Q: The target is trans-aconitate 2-methyltransferase: MPTTLKAAGPPPTTVGTMDYAAIYDPDTDVDRHYTRATGRRIRRWFRPGDRVLEFGCATGLMTALFAERDVRIHALERSPEYVARAQARALPQTTVHEGSILEWTPPGRFEHVVATNIVGELDDPGAFLVHCREHLAPGGLLHLTANNPRSLHRLVAREMGLLDDLGAVSERGARYASSPLLSAEDIETLARAAGLICLHRSGVVVKPLTNGQLAELPDAVIDGLDALTRELPGHGALNLFIFAAEDAR

The starting binder is a nanobody, numbered sequentially: QVQLAESGGGLVQAGGSLRLSCAASGRIDSFNLMGWFRQAPGKERDFVAGITFSLGRTYYADSVKGRFTITRDNYKNTLYLQMDSLKPEDTAVYYCKGIRLNLEEGTVSHVWGQGTLVTVSS

A model of the two together, with the target as the first chain:
């Protein structure tokens, strides 16, 4: 039966062992809009010669946005198929590594560590945050995103009776074996325990509609929805955090 | 640019208390983070305490936790460090620091005060 790999029933908490490359193509998925908005916002912080560590680069779509800046990039991905596709981009000053996030040792310290939509997929997000902190250069920044349980589309779904709990895993999350959503407050509490100080929190792309309804919208509309996070900072599709190490000089 | 100036340092007996002040020349709510650092003779500058402005979360080095309290007064544009149960090991020059993000430019500004000496005698 060459059918869906989608798990039926309750949200899985340990199915992160499935290789997403078998069921998910980030180059064609609607998530490319969030990736572009996020990548453009994060790379604004880059300065010439900075070292960038990207955890979970998938096929390198965001990595390619970073590589448009004069930076040296180390990107990590566990899926061999995604690694091959990311390497095939032949991005300047970029090394794509195959490995597990918690078992791979980054080559030194970085002015920017990037962890986009990873922390919610981990059994031990606290250990991951310590790992990120340990690889920040002096004055370095951790840029982290996670799905926002208070995204507008989820608030709408709750009022429609489609969600009982804002932390519940969506049908898309269940399809990709995602864990229940962490609140922004949960992430900040975990980061604080890991020796990270939250300098800024913002939203990325206000999402009033489902991914299917957004998929064909022009880039200008998506840019407008991203700009709306200034007025609706708690209701973007993603939360975006900028952390610094507690002991930064 | 906002300037920071520390005061309240001095000589105190072990077990005593001091309160340090950090007066800003402008609004302190423009800083994403403010904090205190200290430098003992012959040592590197070490983090002591910090406070964020968006959520008001406080952070403390293990060596001062439970003894020191960081607070701010946005009306007076002043950051404070209440230091209780002082030990000779707390002897240092204490510095106030502010960190401000410019989100449009993607820049980080660091502002330091000139320092105030605290001496704790045994």
């Amino acid at each position: 039966m060459p059918t869906t790999l989608k798990a039926a029933g309750p949200p899985p908490t340990t199915v992160g062992t499935m290789d997403y490359a078998a069921i998910y193509d980030p180059d064609t998925d609607v998530d490319r809009h969030y990736t572009r908005a996020t990548g453009r916002r994060i790379r604004r912080w880059f300065r010439p010669g900075d070292r960038v560590l990207e955890f979970g680069c998938a096929t390198g779509l965001m990595t390619a946005l970073f590589a448009e800046r004069d930076v040296r990039i180390h990107a990590l991905e566990r899926s061999p198929e995604y690694v091959a596709r990311a390497q095939a981009r032949a991005l300047p000053q970029t090394t794509v590594h195959e490995g597990s996030i918690l078992e791979w040792t980054p080559p030194g310290r970085f002015e920017h560590v990037v962890a986009t939509n990873i922390v919610g997929e981990l059994d031990d997000p606290g250990a991951f945050l310590v790992h990120c902190r340990e690889h920040l250069a002096p004055g370095g920044l951790l840029h982290l995103t996670a799905n926002n349980p208070r995204s507008l589309h989820r608030l709408v779904a709750r009022e429609m009776g489609l969600l009982d709990d804002l932390g519940a895993v969506s049908e898309r999350g269940a399809r990709y074996a995602s864990s229940p959503l962490l609140s922004a407050e949960d992430i900040e509490t975990l980061a604080r325990a890991a020796g990270l100080i939250c300098l800024h929190r913002s939203g990325v792309v206000v999402k009033p509609l489902t991914n299917g309804q957004l998929a064909e919208l022009p880039d200008a509309v998506i840019d407008g929805l991203d700009a709306l996070t200034r007025e609706l900072p708690g209701h973007g599709a993603l939360n975006l955090f900028i952390f610094a190490a507690e002991d930064a000089r | 640019q906002v300037q920071l100036a520390e005061s309240g340092g001095g000589l105190v007996q072990a077990g005593g208390s001091l309160r340090l002040s950090c007066a800003a020349s402008g609004r302190i709510d423009s800083f994403n983070l403010m904090g205190w650092f200290r430098q003992a003779p012959g040592k590197e500058r070490d983090f002591v305490a910090g406070i964020t402005f968006s959520l008001g979360r406080t952070y403390y080095a293990d060596s001062v936790k439970g003894r020191f309290t960081i607070t701010r007064d946005n009306y007076k544009n002043t950051l404070y460090l209440q230091m209780d149960s002082l030990k000779p090991e707390d002897t240092a020059v204490y510095y106030c620091k502010g960190i401000r993000l410019n989100l449009e430019e993607g820049t980080v500004s660091h502002v330091w005060g000139q320092g105030t000496l605290v001496t704790v005698s045994s």

A: All structures and binding effects here are computed predictions, not measurements.

Q: The first variant is N32I+R57T. Binder Asn32 in CDR1 hydrogen-bonds to the backbone of target Leu199; Arg57 in CDR2 forms a salt bridge with target Glu188, near the like-charged Arg192. What happens?

A: Predicted binding is greatly reduced. Ile32 rests against target Leu199 and Thr57 against Arg192. Losing the hydrogen bond may be costly, but the two effects are not separated.

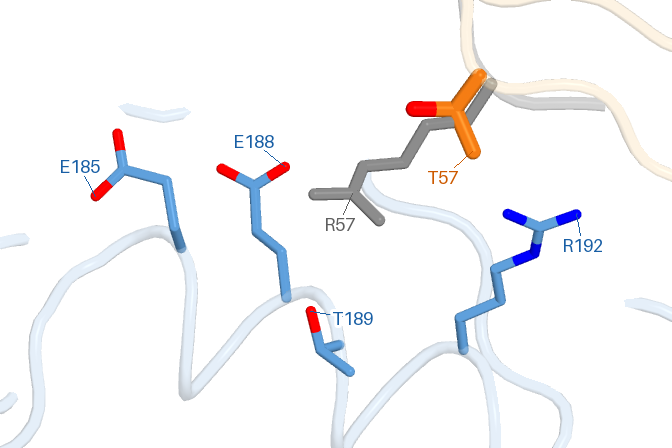
R57T near target Glu188 and Arg192, with the old side chain gray, the new one orange and target residues blue. Each close-up shows one of several predicted models, with close polar atoms joined by dashes; the description keeps to bonds found in a majority of the models.

Q: What about Y59P? This CDR2 tyrosine lies against target Arg192 and Ile197.

A: It comes out behind the starting design in the prediction. Proline only grazes Arg192, probably lacking the reach to cover both residues.

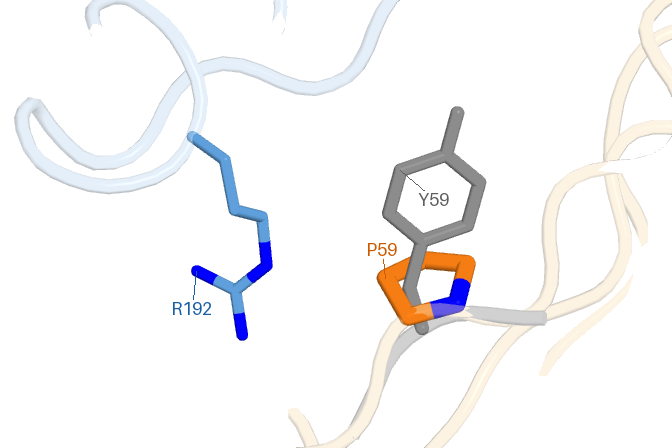
Y59P beside target Arg192, with the old binder overlaid on the new pose.

Q: And T58L+S109T? Thr58 makes a backbone hydrogen bond to target Arg192; Ser109 in CDR3 has no lasting contact.

A: This is a better predicted binder and becomes the incumbent. Leu58 merely brushes Arg192, Thr109 makes no consistent contact, and binder Leu55 now meets target Arg201. These contacts do not clearly explain the gain.

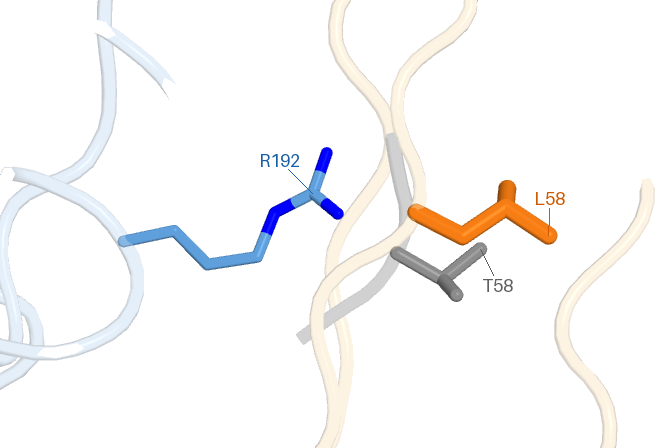
T58L beside target Arg192.

Q: Next is L33F, where the CDR1 leucine sits against target Ile197 and Leu199.

A: Predicted binding improves, and the change is kept. Phe33 has the same partners, and its larger ring probably covers this hydrophobic stretch of strand more fully, although binder Leu55 loses its packing with target Arg201.

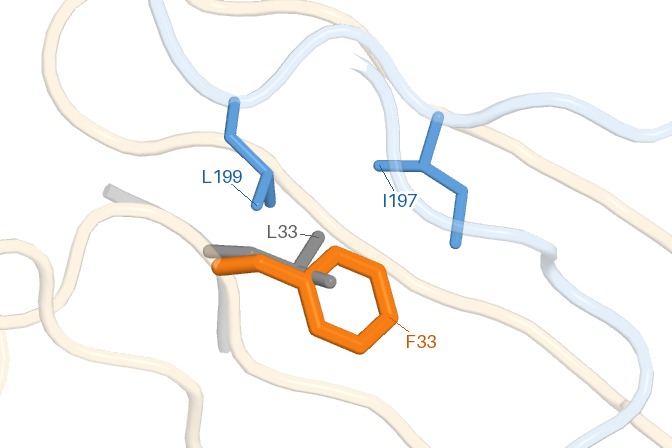
L33F with target Ile197 and Leu199.

Q: How does L103N+E104Y fare? Both CDR3 residues hydrogen-bond through their backbones to target Arg44, and Leu103 also contacts Trp45 and His200.

A: It falls far behind the incumbent in the prediction. Asn103 retains target Arg44 and Trp45 but loses His200, while Tyr104 gives up its hydrogen bond. Either loss could loosen the loop's hold.

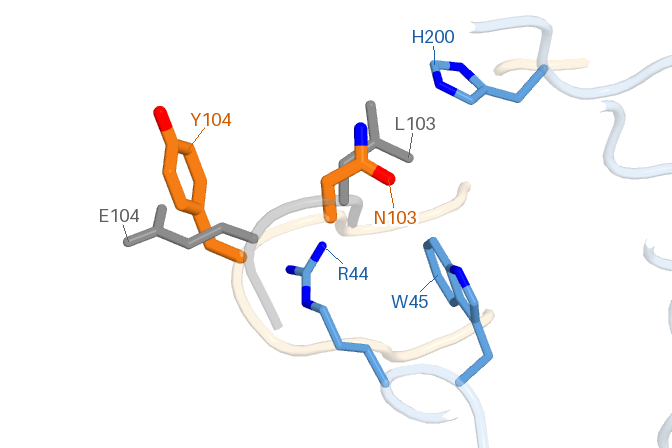
L103N+E104Y with target Arg44, Trp45 and His200.

Q: L101M+L103S alters Leu103 again, along with Leu101, which rests on target Trp45 and Leu199. What follows?

A: The variant is a poorer predicted binder. Met101 keeps its partners and adds target Ile242, but Ser103, like asparagine, misses His200. That shared loss suggests leucine's nonpolar bulk matters at 103, though neither variant tests it alone.

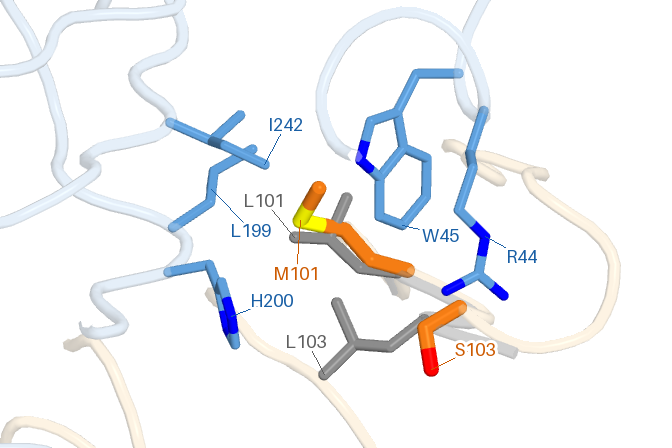
L101M+L103S among target Arg44, Trp45, Leu199, His200 and Ile242.

Q: What about R57T+N102D? Arg57 pairs with target Glu188 but lies near Arg192 and Arg201; Asn102 in CDR3 hardly meets target Trp45.

A: It comes out ahead in the prediction and is the new incumbent. Thr57 settles against target Arg192, while Asp102 remains peripheral. Both changes make the binder less positive, which may suit this arginine-rich surface. The result also points to N32I as the first variant's likelier problem.

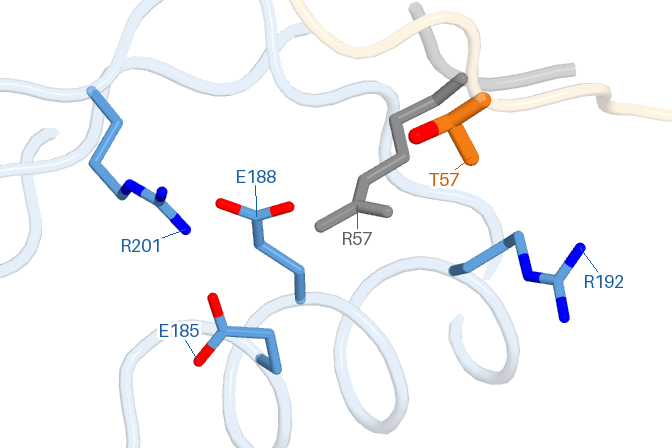
R57T near target Glu188, Arg192 and Arg201.

Q: And L55F+D102F? Leu55 in CDR2 only skims target Glu188 and Arg201, as Asp102 does Trp45.

A: Predicted binding is essentially unchanged, so the incumbent stays. Phe55 leans on target Arg201, and Phe102 still scarcely reaches Trp45. These edge positions seem to gain little from aromatic bulk, and a negative charge at 102 looks dispensable.

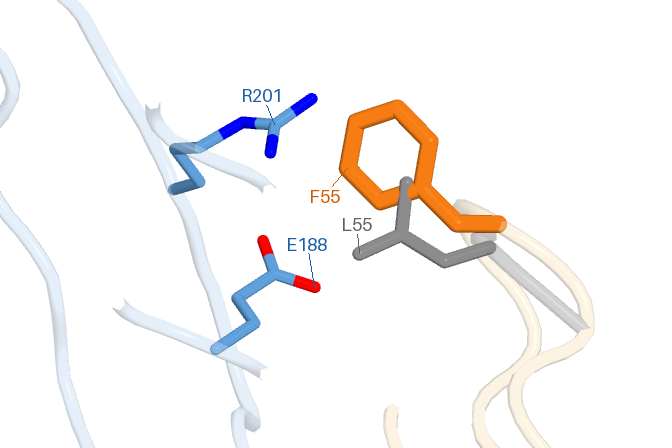
L55F with target Glu188 and Arg201.

Q: V108R+H110D changes CDR3, where Val108 contacts target Trp45 and Leu141, and His110 grazes Gly139. How does it do?

A: Predicted binding is improved, and both changes carry forward. Arg108 lies against target Gly139 and hydrogen-bonds to the backbones of Gly139 and Gly140; Asp110 has no persistent partner. Arginine's long reach and hydrogen-bond donors plausibly suit that loop's carbonyls, though Asp110 may contribute too.

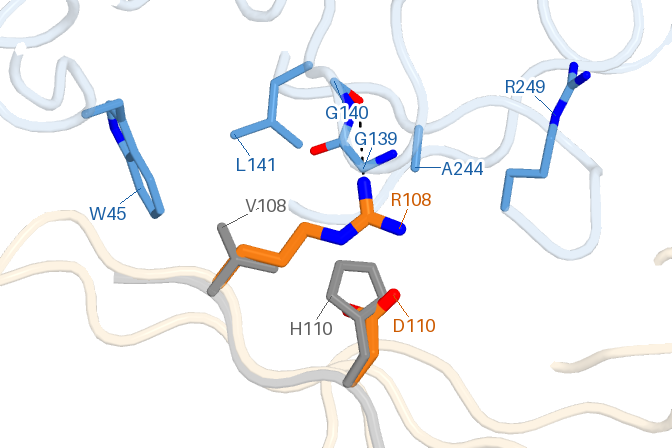
V108R+H110D near target Trp45, Gly139, Gly140 and Leu141.

Q: Next is L55I+L101R. Leu55 lightly touches target Glu188 and Arg201, while Leu101 nestles among target Trp45, Leu199 and Ile242.

A: This is a much poorer predicted binder, and its pose shifts. Ile55 meets target Arg201 and Pro233; Arg101 contacts Leu141 and hydrogen-bonds to the Gly139 backbone. The likelier cause is that the hydrophobic patch under position 101 accommodates a charge badly.

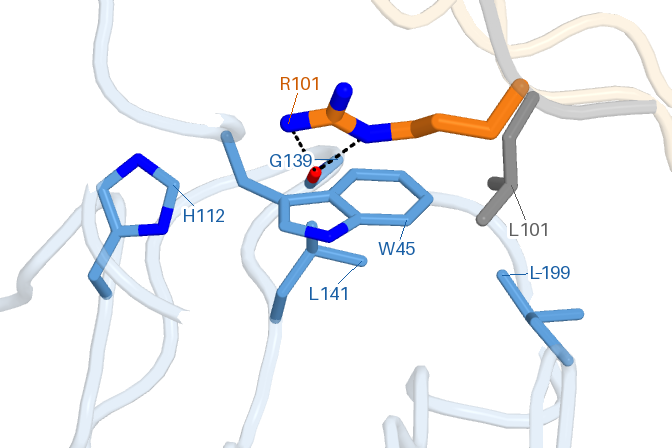
L101R near target Trp45, Gly139, Leu141 and Leu199, with the old binder overlaid on the new pose.

Q: What does F33Q+T52P do? Phe33 covers target Ile197 and Leu199, and Thr52 in CDR2 brushes Ile197 and Cys198.

A: Predicted binding drops sharply. Gln33 only skims target Cys198, Pro52 has no stable contact, and binder Asn32 trades its hydrogen bond with Leu199 for one with His200. Losing hydrophobic cover probably hurts, and proline may also distort CDR2.

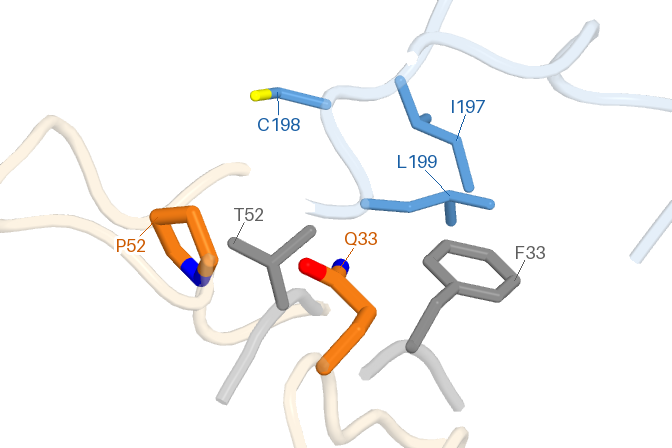
F33Q+T52P with target Ile197, Cys198 and Leu199.

Q: And R108E alone, replacing the arginine that hydrogen-bonds to target Gly139 and Gly140?

A: It comes out far behind in the prediction. Glu108 forms a salt bridge with target Arg249 instead. A carboxylate cannot donate hydrogen bonds to backbone carbonyls, and the new pairing at the target's C-terminus apparently fails to compensate.

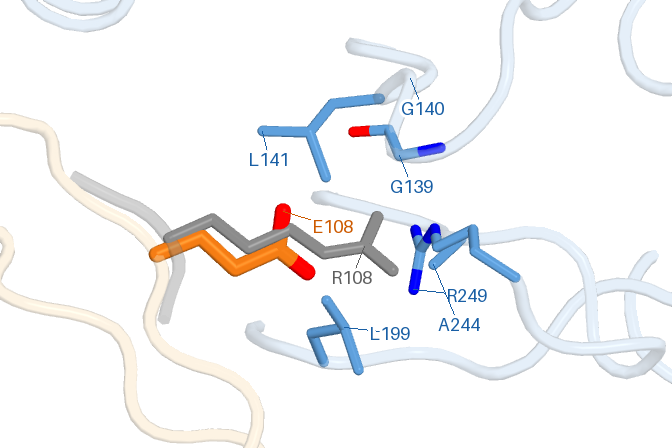
R108E with target Gly139, Gly140 and Arg249.

Q: How about T52F+Y59Q? Thr52 just reaches target Ile197 and Cys198. Tyr59 lies on Arg192 and Ile197, and in the incumbent also hydrogen-bonds to the Cys198 backbone.

A: The predicted loss in binding is large. Phe52 presses against target Ile197 and Cys198, but Gln59 retains only Arg192, and binder Leu103 loses its hydrogen bond to Arg44. As with Y59P, removing tyrosine is a plausible cause, although Phe52 could also crowd the interface.

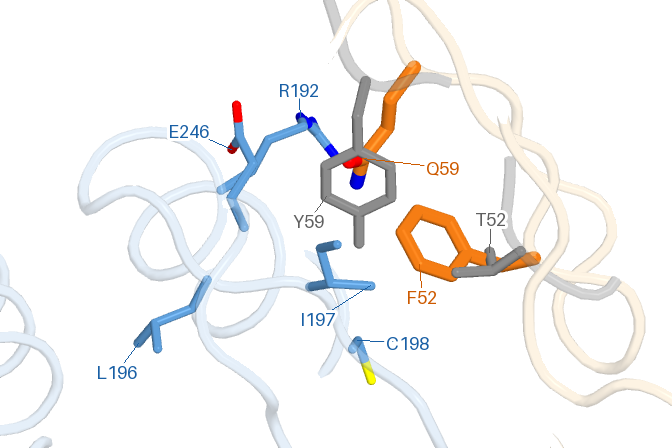
T52F+Y59Q with target Arg192, Ile197 and Cys198.

Q: What about G106L? This CDR3 glycine makes a backbone hydrogen bond to target Arg47.

A: It is a far poorer predicted binder. Leu106 keeps that bond and adds contact with target Arg44 and Trp45, yet binder Leu103 loses its bond to Arg44. The loop may need glycine's small size or flexibility to seat properly.

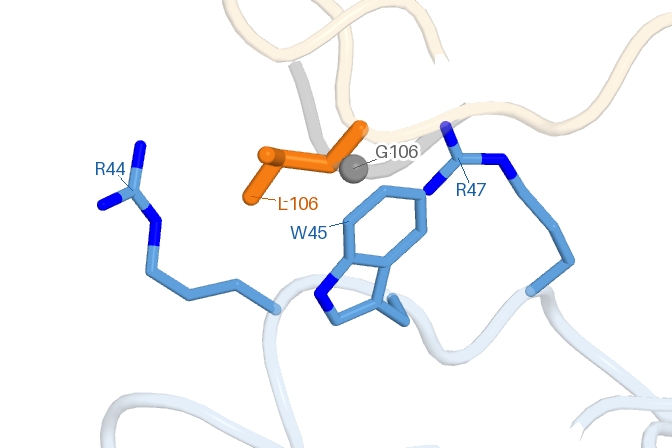
G106L with target Arg44, Trp45 and Arg47.

Q: Which design is best overall?

A: The incumbent carrying L33F+R57T+T58L+N102D+V108R+S109T+H110D, a far better predicted binder than the start, with a confidently modelled interface: QVQLAESGGGLVQAGGSLRLSCAASGRIDSFNFMGWFRQAPGKERDFVAGITFSLGTLYYADSVKGRFTITRDNYKNTLYLQMDSLKPEDTAVYYCKGIRLDLEEGTRTDVWGQGTLVTVSS

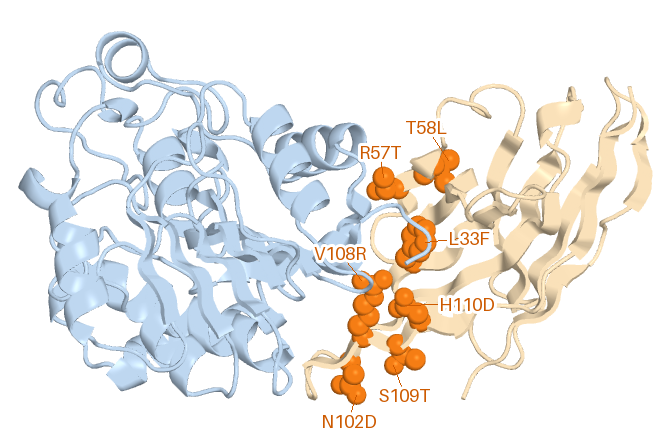
The final complex, with the target pale blue, the binder pale orange and side chains that differ from the start as orange spheres.

Q: What does this target want from a binder?

A: The predictions favor hydrophobic cover over target Trp45, Ile197, Leu199 and Ile242, supplied by binder Phe33, Leu101 and Leu103. They also favor hydrogen bonds to the target's backbone: Asn32 to Leu199, Tyr59 to Cys198, and Arg108 to Gly139 and Gly140. The CDR3 backbone holds target Arg44 and Arg47, with glycine preferred at 106, and a small neutral residue at 57 appears to suit target Arg192.

They disfavor an acid at 108, bulk at 106 and proline at 59. Paired changes also argue, less directly, against polar or charged residues at 33, 101 and 103, and against replacing Asn32. An added contact or salt bridge seems a poor trade when it displaces these anchors.